# Designing a minibinder against a lasso peptide B2 protein

The target was the lasso peptide biosynthesis B2 protein from Isoptericola.

Target sequence: MSGADVARRAARRLGRVPVALGAAGRVLAAEALLRTTRLPTMARLMGTPLASRDDAASAVAGPLDLSDAEARRMRAVGRVLRLSPFGSTCLRRALCAGHALRRRGPRLVVGVAKRDGVVSAHAWLVVDGVNLDPDGSVEFLPLSLGEGSVTA

Starting binder sequence: EEEEEEEEIKKKLKALSDEIIENYKKGIPPTLKQMKKFMKYLNELTELNEEVLEILEKYFEILGKVLYYFFFFLNKQ

In silico complex, binder last:
């Protein structure tokens, strides 16, 4: 391995630090919101409001063309969450990924399923009519959630 | 007999849900025991019919911050 190769690898790693710091901030913001507010409000504040029933039901599997910057942010979210003491749950991934893609107008979907006698919940994103987790969401029934308020 | 057991479980789930929601409106958060019992009843049901889905929708909308976090953490995806 040449010195130029080593320098090139080092430069690439240094270029990833700002993206990783952005992802860490995103993860911390999601965690703070999860502890202090309700799902509809936190989704809106993260830039990925809850999907309408129609948007959730009509989304299809398919590729979403991401820019290089968007792809880097998505990968960094994944890495930071896997290292996070809070855990890499589907809701955290969807909120953080949604914020990373917030300029694309993402919508958050929450669904429930019963599998092998166990009820579970799952969260995923819809962007431009595309379901970003078609394999993981296939058995889940989207819930009709809205921005409701117990105090309203 | 199986339908009777299912209906009894749904009644228990609805009663627990109503209790948790009413207490939450008064500023009293659900206890860990209540949340575990909610999941126990939910798992004992054989299907997620419209009535059960309505209960879950109220749950997610009203009890957001603590129960969403706890619910997702216990059921990791």

All structures and binding outcomes here were computed, not measured.

## Trial 1: N75F

Binder loop residue N75 only grazed target V119 and A121. The takeaway for N75F was that predicted binding improved greatly over the starting design, making this variant the current lead.

F75 packed against target C90, L91, V110, A121 and H122, while binder Y68 and L74 also gained contacts. The aromatic ring probably suited this largely nonpolar pocket better than a small polar amide did.

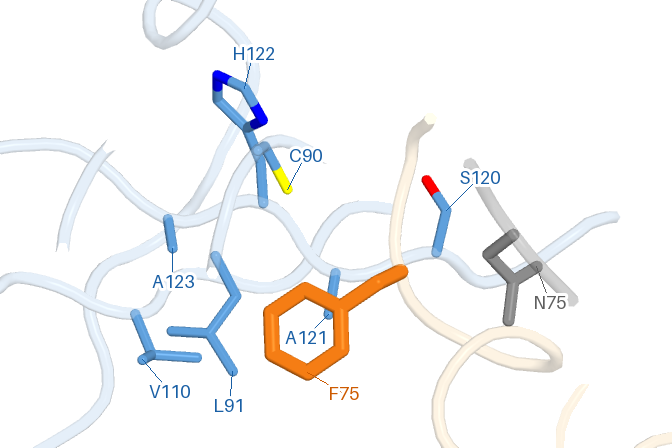
N75F beside target C90, L91, V110, A121 and H122, with the old side chain gray, the new one orange and target residues blue. These views use one predicted model apiece and draw its polar contacts as dashes; some don't hold up in repeat predictions, and the text doesn't count them.

## Trial 2: F72Y/L74M/K76Q

In helix 4, F72 had no stable target contact. In the following loop, L74 touched target V119, K76 engaged target H122, G136 and F140, and both made backbone hydrogen bonds with target A121. Given F72Y/L74M/K76Q, the variant was expected to fall short of the current lead.

Y72 remained unengaged, M74 kept its backbone bond but packed against target A121, and Q76 made only glancing contacts. This trial alone could not assign the decline to any one mutation.

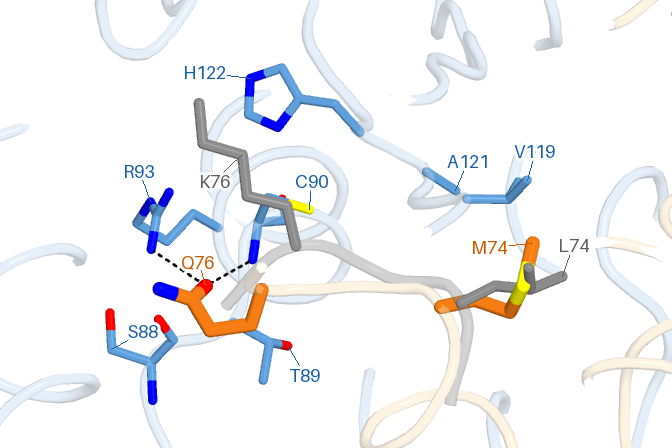
K76Q and L74M with target T89, C90, R93, V119, A121 and H122.

## Trial 3: L42M

Binder L42, in helix 2, rested against target V119. Swapped into the current lead, L42M severely impaired predicted binding.

The variant could not be placed reliably on the target, so its contacts were unknown. Branched leucine may have fitted this spot better than the more flexible methionine.

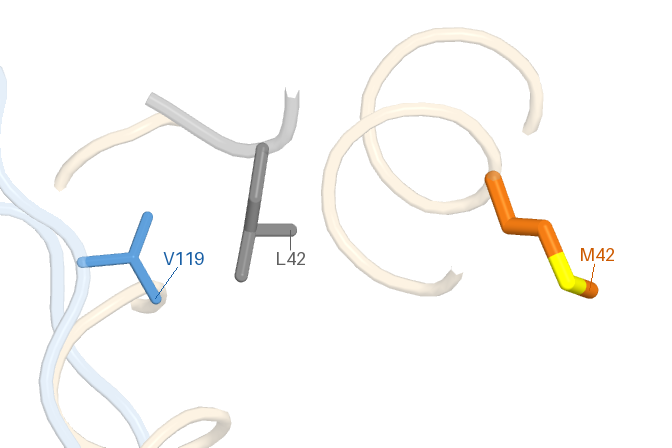
L42M near target V119, with the variant overlaid on the earlier pose.

## Trial 4: N43W

Also in helix 2, N43 hydrogen-bonded through its backbone to target K114 and through its side chain to the backbone of target V119. For N43W, the prediction was that binding deteriorated sharply.

No trustworthy bound arrangement emerged. Tryptophan probably could not reproduce the small amide's hydrogen bond, and its bulk may have crowded the target strand.

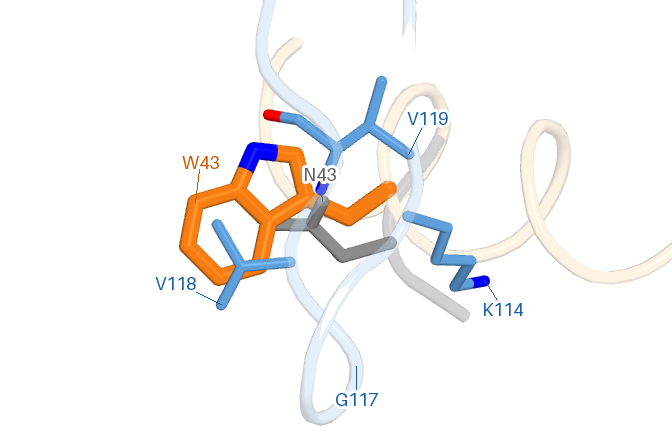
N43W superimposed on the earlier pose, beside target K114, G117, V118 and V119.

## Trial 5: E57L

In helix 3, E57 formed a salt bridge with target R53, hydrogen-bonded to the backbone of target S144 and lay against target L143 through L145. With E57L, the variant was expected to bind far less well than the current lead.

L57 still touched target L143 and L145, but both polar interactions vanished. Their loss apparently outweighed new packing by binder L48 and F60.

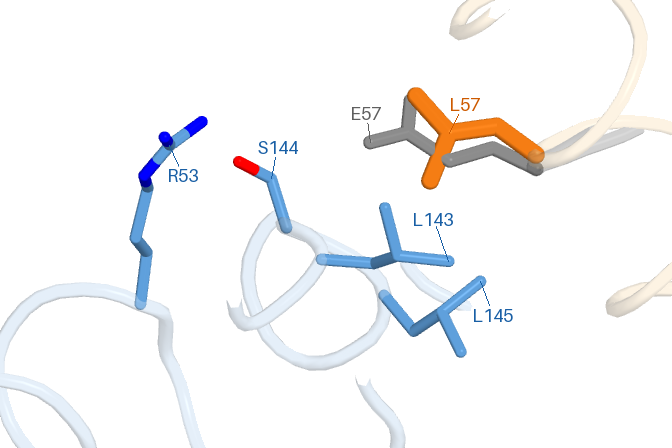
E57L with target R53, L143, S144 and L145.

## Trial 6: L45Y/G64E/F75W

Three binder loop positions changed. L45 had bonded through its backbone to target K114, G64 had skimmed target T37 and R38, and F75 had occupied the pocket around target L91. Introducing L45Y/G64E/F75W greatly weakened modelled binding.

Y45 kept the backbone bond and E64 met target R38, but W75 only brushed target A121, and the binder shifted. Tryptophan may have been too large for the pocket, although its effect was not isolated.

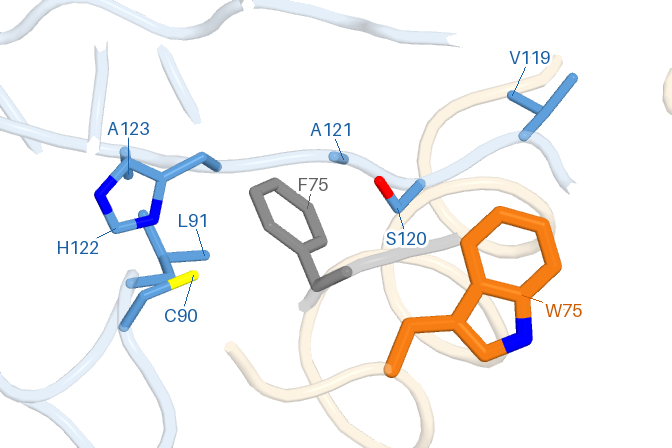
F75W with target C90, L91, A121, H122 and A123.

## Trial 7: I62V/L63M/K76Q

I62, in helix 3, lightly touched target R38, and loop residue L63 had no consistent partner. K76 contacted target A121, H122, G136 and F140. The takeaway for I62V/L63M/K76Q was that predicted binding improved, and all three mutations were carried into the current lead.

V62 and M63 only grazed the target, and Q76 gave up lysine's contacts, which were therefore dispensable here. Elsewhere, binder L53 gained packing against target L143, and binder F75 against target A123. The benefit may have come from a subtle resettling, but no single mutation could be credited.

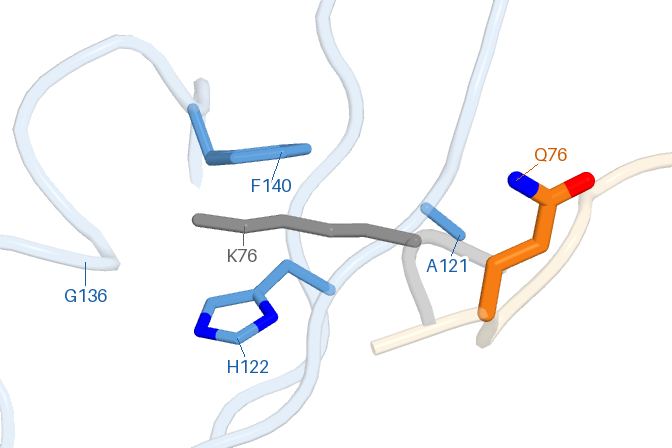
K76Q with target A121, H122, G136 and F140.

## Trial 8: F72Y

F72, in helix 4, now made marginal contact with target V119. Given F72Y alone, the variant was expected to fall far short of the current lead.

Y72 had no persistent partner, and the contacts did not explain why one added hydroxyl cost so much. The result suggested that F72Y had also contributed to the decline in trial 2.

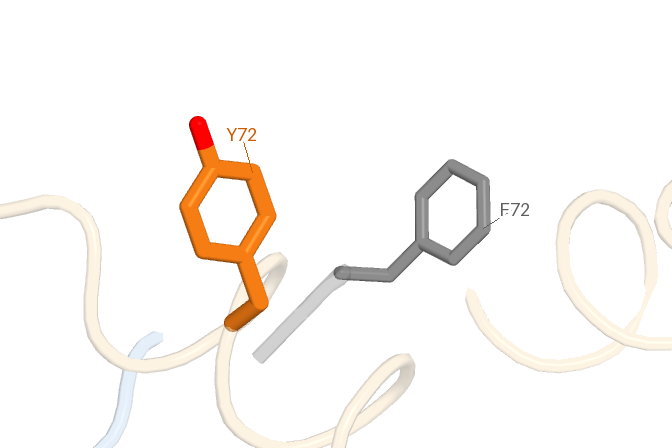
F72Y, with the old binder overlaid on the new pose and no target residue near enough to draw.

## Trial 9: G64H

Binder loop residue G64 lay just within reach of target T37 and R38. Placed in the current lead, G64H impaired predicted binding.

H64 packed against both residues, and binder L48 and E61 gained contacts, but F75 lost its contact with target A123. Glycine permits backbone angles that other residues resist, which perhaps mattered more than the extra packing.

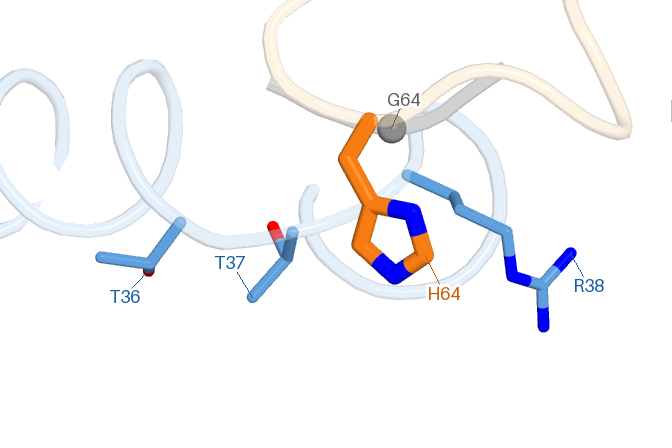
G64H with target T36, T37 and R38.

## Trial 10: L48Y

Binder loop residue L48 lay across target V112, A113 and K114. For L48Y, the computed verdict was a steep deterioration in binding.

Y48 touched target K114 and V119 but left V112 and A113, and binder L42 lost its backbone bond to target K114. The long, flat ring probably could not sit where leucine had.

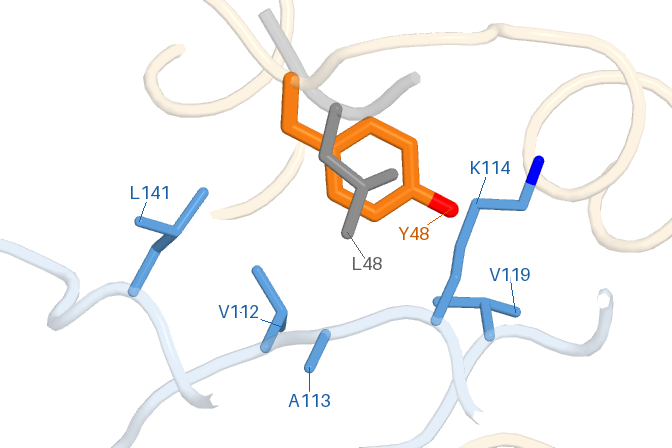
L48Y with target V112, A113, K114, V119 and L141.

## Trial 11: E57K/K65E/F73M

Binder E57 held the salt bridge to target R53. Loop residue K65 touched target R35 and T36 and paired backbones with T37, while F73, in helix 4, paired backbones with target A121. With E57K/K65E/F73M, binding was expected to trail the current lead by a wide margin.

K57 lost the salt bridge and the bond to target S144, E65 bonded to the backbone of target L34 instead, and M73 disengaged. Putting lysine near arginine plausibly caused repulsion, though any of the three could have contributed.

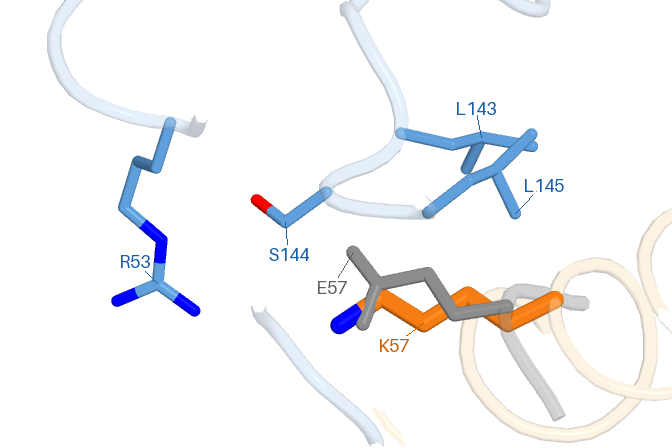
E57K with target R53, L143, S144 and L145.

## Trial 12: E50Y/L53M/L56F

Along helix 3, E50 formed a salt bridge with target R53, binder L53 touched target L143, and L56 touched target V112. Swapped in together, E50Y/L53M/L56F badly impaired predicted binding.

The complex was too uncertain to yield contacts. Removing a charge and reshaping two packed side chains could each have disturbed this helix face.

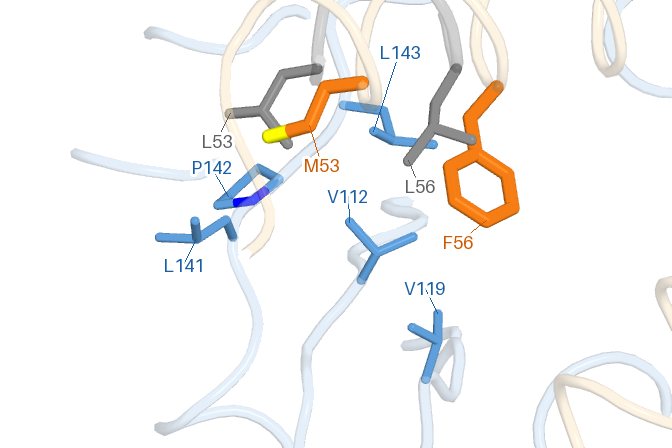
L53M and L56F with target V112, V119, L141, P142 and L143.

## Trial 13: L48I

Binder L48 reached from its loop to target V112, A113 and K114. The takeaway for L48I was that modelled binding deteriorated.

I48 kept those partners and added target V119, but binder L53 lost contact with target L143. Isoleucine branches closer to the backbone than leucine and may have nudged the neighbouring helix, suggesting that shape mattered even at equal size.

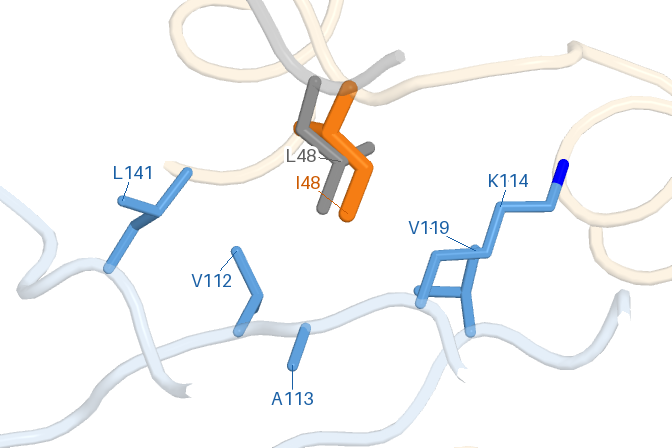
L48I with target V112, A113, K114, V119 and L141.

## Trial 14: L42N/L67I/F75L

Binder L42 contacted target K114 and V119. L67, in helix 4, paired backbones with target L34 and touched L34 and R35, while F75 sat in its pocket. Given L42N/L67I/F75L, the variant was expected to bind much more weakly than the current lead.

No dependable placement was found. Added polarity at 42, altered branching at 67 and loss of the ring at 75 were all plausible causes.

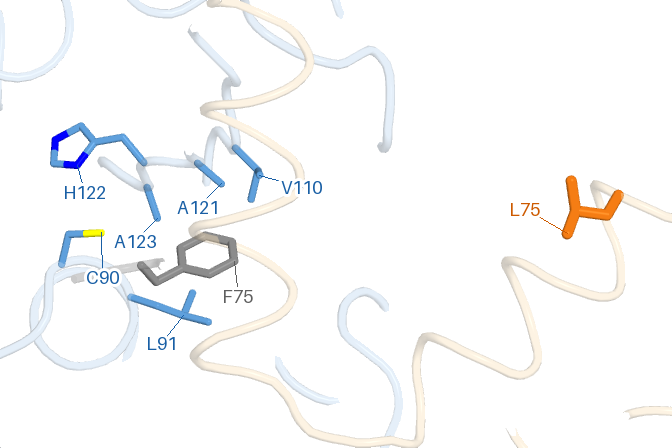
F75L overlaid on the earlier pose, among target C90, L91, V110, A121, H122 and A123.

## Trial 15: L45A

Binder loop residue L45 engaged target K114 through a backbone hydrogen bond. Introduced into the current lead, L45A left predicted binding about the same and was not carried forward.

A45 kept the bond, probably because it did not depend on leucine's side chain. Binder L48 gained contact with target L141, while binder E50 lost its salt bridge without evident net cost.

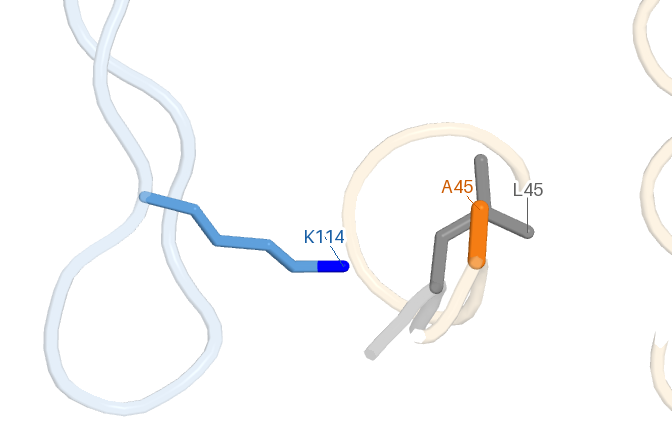
L45A with target K114.

## Trial 16: E57Y

Binder E57 tied helix 3 to target R53 and the target loop from L143 to L145. For E57Y, the prediction was that binding deteriorated greatly.

The variant had no convincing bound position. Like leucine and lysine, tyrosine lacks a carboxylate, supporting the inference that this site depended on glutamate's charge and hydrogen bonding.

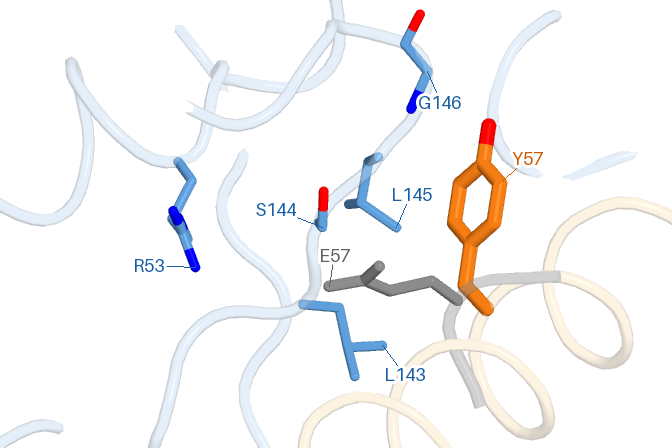
E57Y with target R53, L143, S144, L145 and G146.

## What this target wants from a binder

The best design came from trial 7. It carried I62V/L63M/N75F/K76Q and was predicted to bind far better than the start, with a confidently modelled interface.

Final binder sequence: EEEEEEEEIKKKLKALSDEIIENYKKGIPPTLKQMKKFMKYLNELTELNEEVLEILEKYFEVMGKVLYYFFFFLFQQ

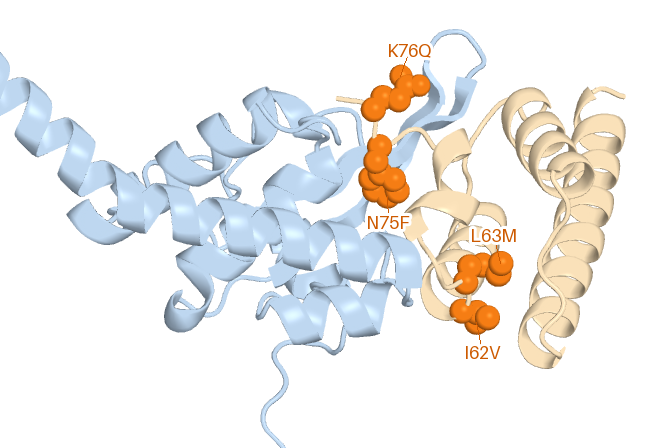
The whole final complex, with the target pale blue, the binder pale orange and side chains that differ from the start as orange spheres.

The predictions most clearly favored phenylalanine at binder position 75, in the pocket around target C90, L91 and V110, and glutamate at 57, facing target R53 and S144. Against the target strands bearing V112, K114 and V119, they favored leucine at binder positions 42 and 48 and asparagine at 43. Position 45 contributed through its backbone and tolerated alanine.

Binder L53, L56 and F60 supplied further nonpolar packing, while K65, V66, L67 and F73 paired with the target backbone. None was changed alone, so their side-chain preferences remained open.

The predictions argued against replacing binder E57 with a nonpolar or aromatic residue, putting bulky rings at 43, 48 or 64, and assuming that conservative swaps such as L42M, L48I or F72Y were harmless. Overall, they favored well-fitted side chains and preserved polar partners over simply adding contacts.